The target is bacterial large ribosomal subunit protein bL21: MYAIVETGGKQYRVSTGDQFNVEKLPGEVGTQVILDRVLLIGGEELKVGNPLVEGAKVKAEIIEQDKARKILVFRYKAKKNIRKRLGHRQPYTRLRVLAIEG

The starting antibody Fv, numbered sequentially along its heavy (H:) and light (L:) chains: VH: QVQLQQSGPRLVRPSQTLSLTCAISGDSVSNSDAAWSWIRQSPSRGLEWLGRTFATEKPINDYAVSVKSRITVNPDTSRNQFTLQLNSVTPEDTALYYCARLGSEDIPIARVFAYWGQGTLVTVSS VL: QSALTQPASVSGSPGQSITISCTGTSSDIGFENSVSWYQQHPDKAPKVLLYEVSKRPSGVSSRFSGSKSGNTASLTISGLQAEDQADYHCSSAWSGNDLVFGGGTKLTVL

A model of the two together, with the target as the first chain:
Amino acid sequence: MYAIVETGGKQYRVSTGDQFNVEKLPGEVGTQVILDRVLLIGGEELKVGNPLVEGAKVKAEIIEQDKARKILVFRYKAKKNIRKRLGHRQPYTRLRVLAIEG
Amino acid sequence: QVQLQQSGPRLVRPSQTLSLTCAISGDSVSNSDAAWSWIRQSPSRGLEWLGRTFATEKPINDYAVSVKSRITVNPDTSRNQFTLQLNSVTPEDTALYYCARLGSEDIPIARVFAYWGQGTLVTVSS
Amino acid sequence: QSALTQPASVSGSPGQSITISCTGTSSDIGFENSVSWYQQHPDKAPKVLLYEVSKRPSGVSSRFSGSKSGNTASLTISGLQAEDQADYHCSSAWSGNDLVFGGGTKLTVL
């Protein structure tokens, strides 16, 4: 069984046990979160949302929180342009899917 | 009120499997807001987390690296309990074993040991 | 030994404040705010005192407070009482879903 969930303006196909990164969510590591924007549940039985599957949710645990990074201008100029890409990383929260309900 | 009651043998021979049971009252082992864990305590190592289970329809288990090859934590919905199996024990597995519930209504964190069983001293000796 | 370092023992007199340290690394205490503290009286199971560094569950006295700086977490007990004599354990999340404990600190109330 899998679900397609929407969070942070992006869609993710997830199954129980999967780990995936999303736009930063509040909470510390170990916090359980609910993703309630479920667009589809698939597997042996297909449920398609209009636009959401009613009553469906994905429960997950926060397993990692990304930290903001400081840019050191002096060292940055001493290296190739590749170091500028460090500022392109968006803050993220890493989730582990515990259950798909619905 | 959540209560955890442990049972199991107190003496196990080396190379055998250590098996312990934790019976739950005041909650369900299948509660999707909870995880269930085993911890042990010895004078030389102090408290040592062994593993946890989220007893969902397809249980998700996390095991400490030090015991990952020997441990199984199993939820049992029909008896509202969960078990520890630790294979191939040695005298170094002698410890006071605890079961615990991770999280509570007051503490919604699956890495905080909110409720503990009474402890079971297990001796591994020939 | 233990991933987190605590002093083996501390002592204080009734009414004083004492602090118990818990030192780890940037991979545990320094990385996340997932530090917990447990109190354990002799022949009893541990009981949670603090979680997420400084949060108190219902029923825990405000005499217990927690803080963190860099890779070191601290438990402070103000207004020390005889019943505070116990072992104190810190814990933190670790990378890869592991949980780690400190070696424990025996508090003696003089």

All structures and outcomes here are computational predictions, assessed at the binding interface, and none is measured.

The first variant makes two changes to the binder, H:T56S and H:P108Q, and the predicted outcome is a decline in binding. H:Thr56 only grazes target Leu98 and Ala99, and H:Pro108 brushes target Gly30 to Gln32. The variant cannot be placed reliably, so the cause is unclear. The start remains the parent sequence, the best design so far.

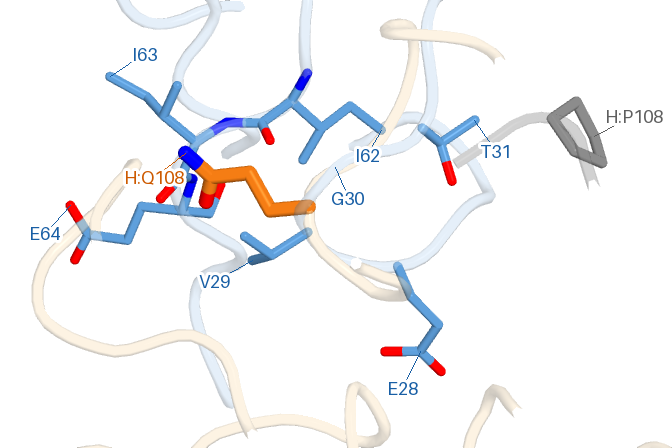
H:P108Q overlaid on the parent pose near target Gly30 and Thr31, with the old side chain gray, the new one orange and target residues blue. Dashes in these pictures mark polar contacts in a single prediction; the text goes by what most predictions agree on, which may be fewer bonds.

Here's the takeaway for H:R111F with L:F31K: predicted binding deteriorates. H:Arg111 forms a salt bridge with target Glu61, while L:Phe31 rests against target Lys67. No dependable pose emerges. Phenylalanine cannot supply the salt bridge, but either mutation could be responsible.

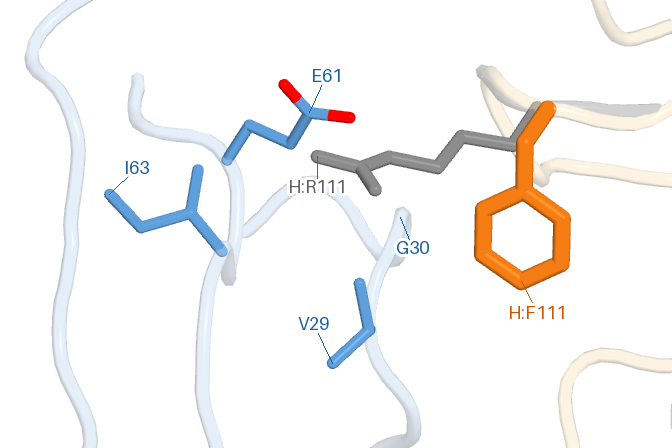
H:R111F overlaid on the parent pose, with target Val29, Gly30 and Glu61.

Summed up in a word, the prediction for H:F54K with L:F31Y is worse. The two phenylalanines lie against target Leu98 and Lys67, respectively, and the placement of their replacements is uncertain. A charge beside the greasy leucine is a plausible cost, though this pair does not isolate it.

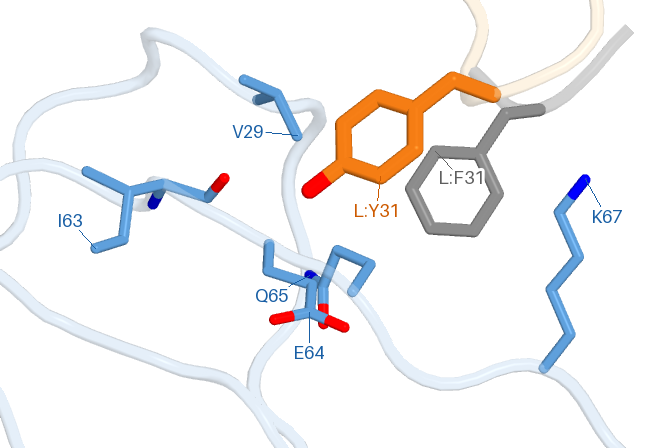
L:F31Y overlaid on the parent pose, with target Glu64, Gln65 and Lys67.

As for L:F31K alone, this variant is predicted to bind more tightly. The phenylalanine's packing and backbone hydrogen bond with target Lys67 disappear, and the lysine finds no lasting partner, so the contacts do not explain the gain. Positive charge may suit the nearby target Glu64 and Asp66. The result also points to H:R111F as the harmful half of the earlier pair. L:F31K enters the parent sequence.

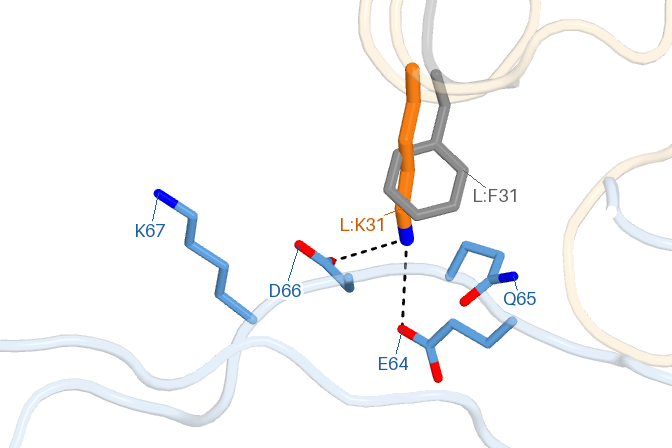
L:F31K with target Glu64, Asp66 and Lys67.

By the model's reckoning, the variant with H:S32K and H:K58N is a weaker binder than the parent sequence. H:Ser32 hydrogen-bonds to target Lys59 and Glu101. Lysine makes a backbone hydrogen bond with Lys59 but brings its charge close to target Lys57, which could repel it. At H:58, a lysine with no stable contact becomes an asparagine that skims target Thr16.

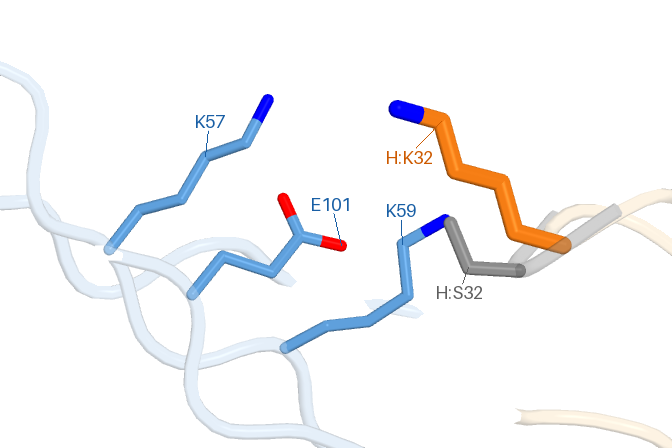
H:S32K with target Lys57, Lys59 and Glu101.

The binder bearing H:R52K is expected to stick far worse than the parent sequence. H:Arg52, in CDR-H2, makes a salt bridge with target Glu61 despite lying near the positive target Arg96. With lysine there is no trustworthy pose. Since the charge is conserved, arginine's reach and its broad, hydrogen-bonding guanidinium group probably matter.

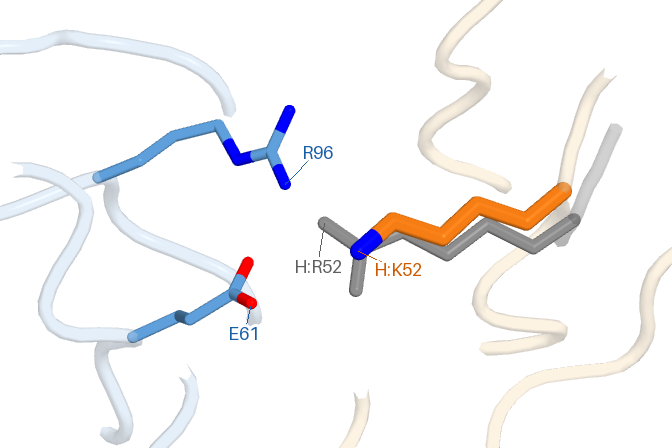
H:R52K with target Glu61 and Arg96.

Next the binder receives H:S32K and H:F54R, and the computed outcome is a steep decline. The serine's hydroxyl near target Lys59 and Glu101 is removed, as is the ring against target Leu98, and the new contacts cannot be assigned. Again, a positive charge at H:54 accompanies a loss without being tested alone.

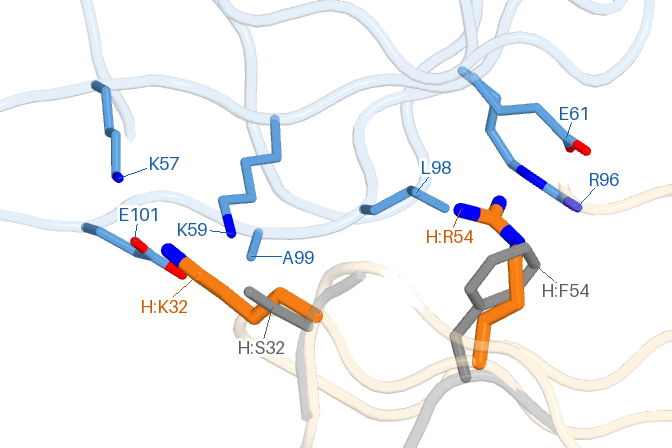
H:F54R and H:S32K overlaid on the parent pose, with target Lys59, Arg96, Leu98 and Glu101.

The takeaway for H:I109V with L:E32Y is that modelled binding improves. The smaller valine keeps isoleucine's contact with target Gly30 but gives up Thr31. In CDR-L1, L:Glu32 sits near the like-charged target Glu28, whereas tyrosine is neutral and leans on target Val29. Trading repulsion for packing is a likely benefit, although valine may contribute too. L:Asn33 loses its hydrogen bond to target Glu28 along the way. Both mutations are carried forward.

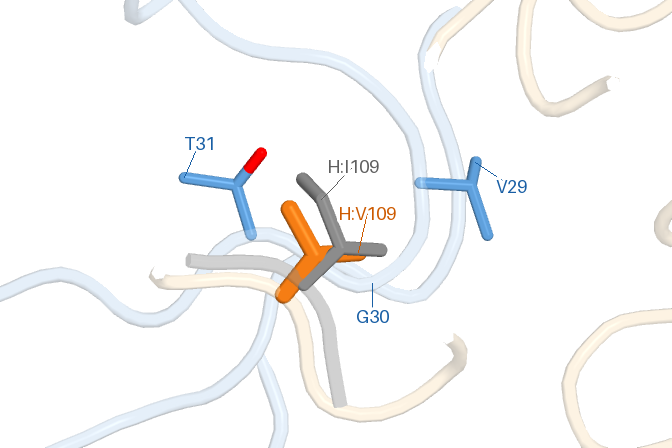
H:I109V with target Val29, Gly30 and Thr31.

In a word, the prediction for H:F54V is worse. Both side chains touch target Leu98, so simply being hydrophobic is not enough. The larger, flat ring presumably covers the leucine more fully.

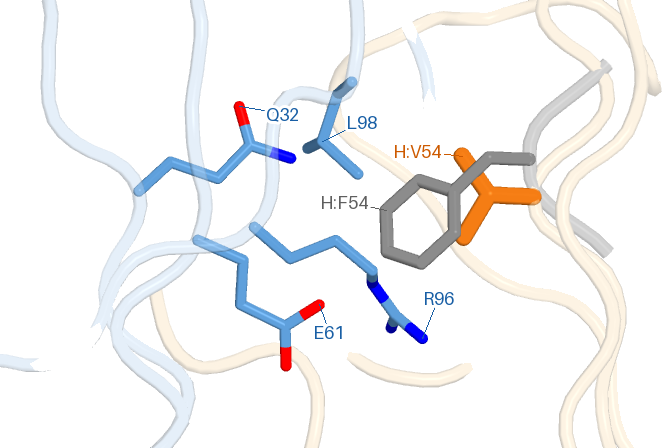
H:F54V with target Glu61, Arg96 and Leu98.

Regarding H:P108D with H:V109Y, the variant is predicted to bind more loosely. Aspartate, like proline, makes only glancing contact around target Thr31 and Gln32, and tyrosine meets target Gly30 just as valine does. H:Thr56 even gains a hydrogen bond to the backbone of target Leu98 and packing against Ala99. These contacts leave the decline unexplained, though losing proline might loosen CDR-H3.

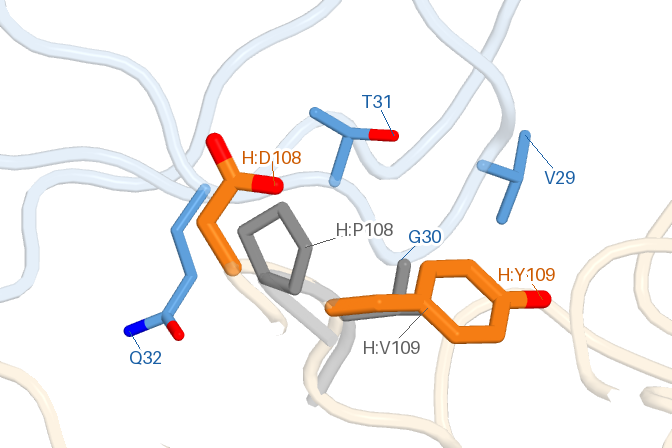
H:V109Y and H:P108D with target Gly30, Thr31 and Gln32.

The model rates the variant with H:D33E and L:N97M about as good a binder as the parent sequence. Glutamate preserves the salt bridge with target Lys59 but not the backbone hydrogen bond with Gln32, and H:Ser32 loses its bond to target Glu101. Methionine settles against target Ile63, which asparagine hardly reaches. The gains and losses may cancel, and neither mutation is kept.

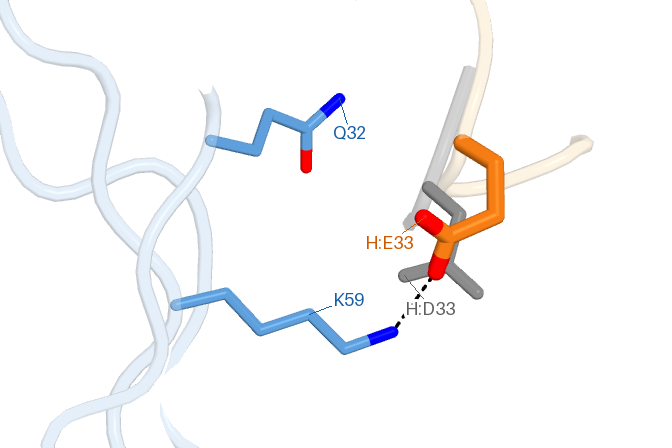
H:D33E with target Gln32 and Lys59.

A binder carrying H:F54H and H:T56N is expected to hold the target less well than the parent sequence. Histidine still lies against target Leu98, and asparagine turns threonine's light touch into a hydrogen bond with that leucine's backbone. Perhaps a more polar ring costs more than the new bond repays.

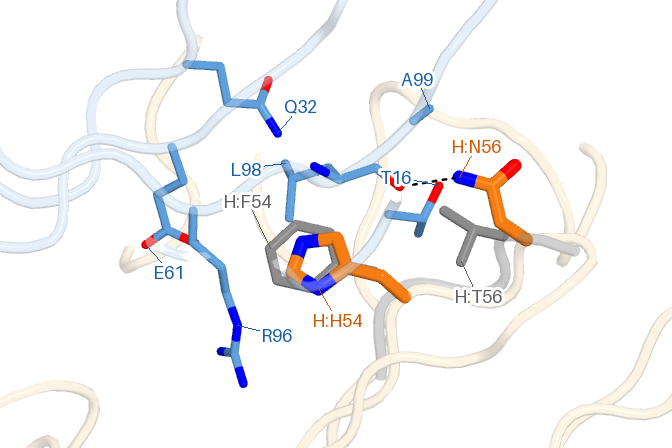
H:F54H and H:T56N with target Thr16, Leu98 and Ala99.

When H:R52Q and H:F54Y are introduced, the predicted outcome is a large decline. Glutamine loses arginine's salt bridge with target Glu61 and makes no consistent contact. Tyrosine stays against target Leu98 and adds its own hydrogen bond to Glu61. Given the result for H:R52K, the missing arginine is the likelier cause.

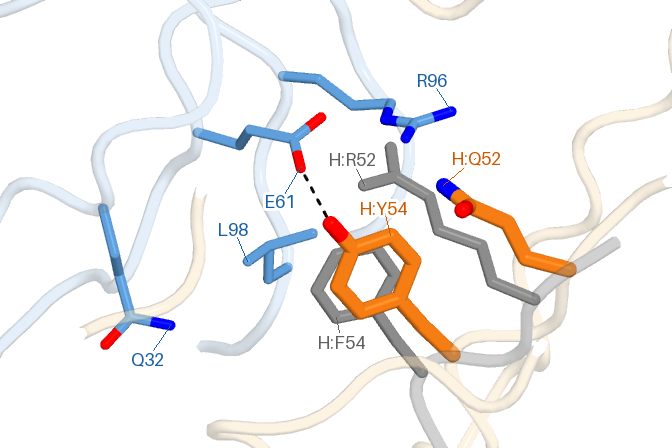
H:F54Y and H:R52Q with target Glu61, Arg96 and Leu98.

Here's the takeaway for H:V109N with L:D98Q: predicted binding improves. Asparagine retains valine's packing against target Gly30 and adds a hydrogen bond to the backbone of Val29. An amide suits exposed backbone because it can pair with polar groups that valine cannot. Neither residue at L:98 engages the target steadily, yet removing a negative charge could help near this acidic surface, so the credit may be shared. H:Asp62 now lies near the like-charged target Glu61. Both mutations join the parent sequence.

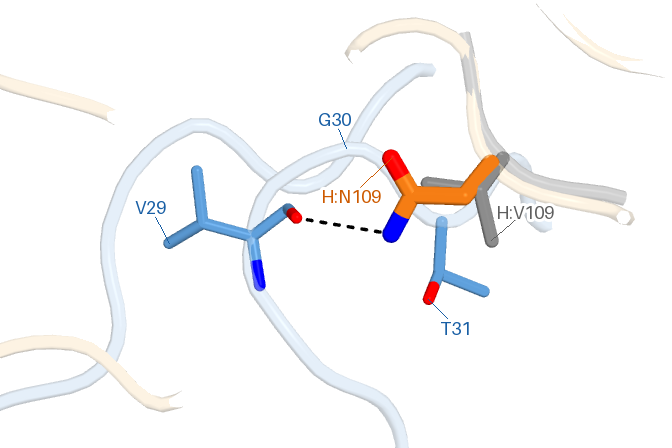
H:V109N with target Val29, Gly30 and Thr31.

The one-word summary of the prediction for L:A93V is neutral. Valine packs against target Val29, which alanine only brushes. H:Phe54 also gains contact with target Glu61, and H:Asp62 no longer crowds that charge. These seemingly helpful changes bring no clear benefit, and alanine stays.

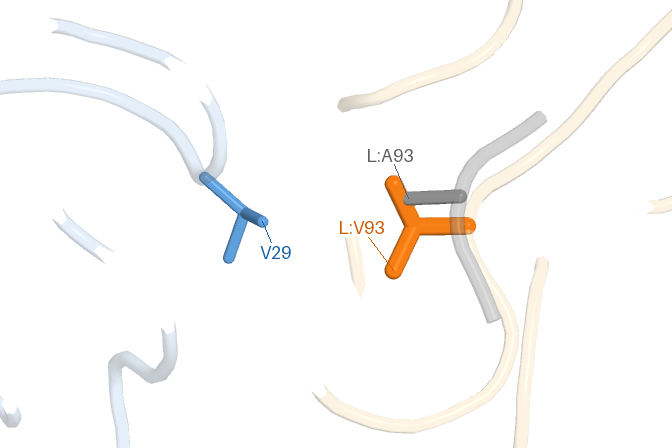
L:A93V with target Val29.

As for H:S32K alone, the variant is predicted to bind much like the parent sequence. Serine packs against and hydrogen-bonds to target Lys59. Lysine instead makes a backbone hydrogen bond there, plus packing and a salt bridge with target Glu101, apparently an even trade. This shifts suspicion toward its earlier partners, H:K58N and H:F54R, although the parent sequence has since changed. Serine is retained.

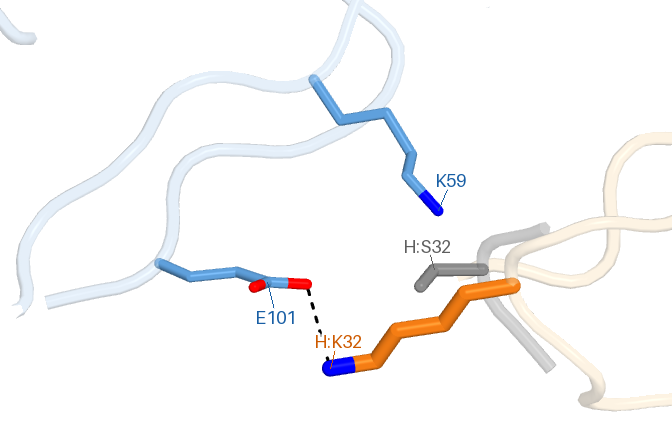
H:S32K with target Lys59 and Glu101.

The best design overall carries H:I109N (by way of valine), L:F31K, L:E32Y and L:D98Q. It is predicted to bind far better than the start, with moderate confidence in the modelled interface.

Its sequence is: VH: QVQLQQSGPRLVRPSQTLSLTCAISGDSVSNSDAAWSWIRQSPSRGLEWLGRTFATEKPINDYAVSVKSRITVNPDTSRNQFTLQLNSVTPEDTALYYCARLGSEDIPNARVFAYWGQGTLVTVSS VL: QSALTQPASVSGSPGQSITISCTGTSSDIGKYNSVSWYQQHPDKAPKVLLYEVSKRPSGVSSRFSGSKSGNTASLTISGLQAEDQADYHCSSAWSGNQLVFGGGTKLTVL

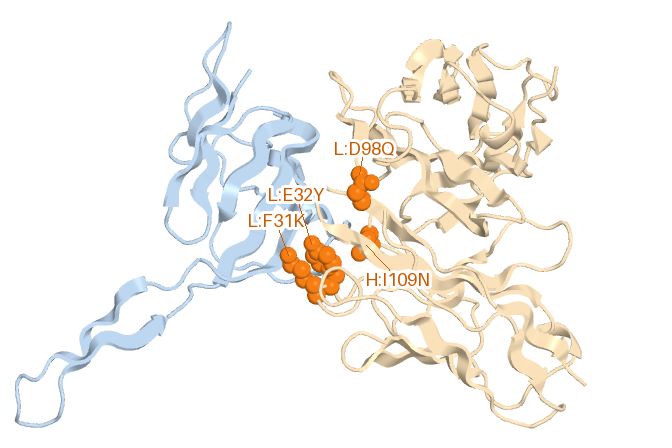
The final complex, with the target pale blue, the binder pale orange and side chains that differ from the start as orange spheres.

Against bL21, the predictions favor an interface built around target Glu61, which forms salt bridges with H:Arg52 and H:Arg111. The evidence is strongest at H:52, where even lysine is a poor substitute. Target Leu98 favors a large nonpolar ring at H:54, with H:Ile60 alongside. Acidic side chains at H:33 and H:62 pair with target Lys59 and Arg96, though H:62 is untested.

Around target Val29 and Gly30, the favored design uses asparagine at H:109 and the main chain of H:Ala110 to hydrogen-bond with the target's backbone. On the light chain, it places lysine at L:31 and tyrosine at L:32, which in the final model meet target Glu64 through a salt bridge and a hydrogen bond, respectively.

The predictions argue against replacing H:Arg52 or shrinking H:Phe54. More tentatively, since the evidence comes from paired mutations, they discourage losing H:Arg111 or H:Pro108, putting a charged or polar residue at H:54, and leaving an acid at L:32 beside target Glu28.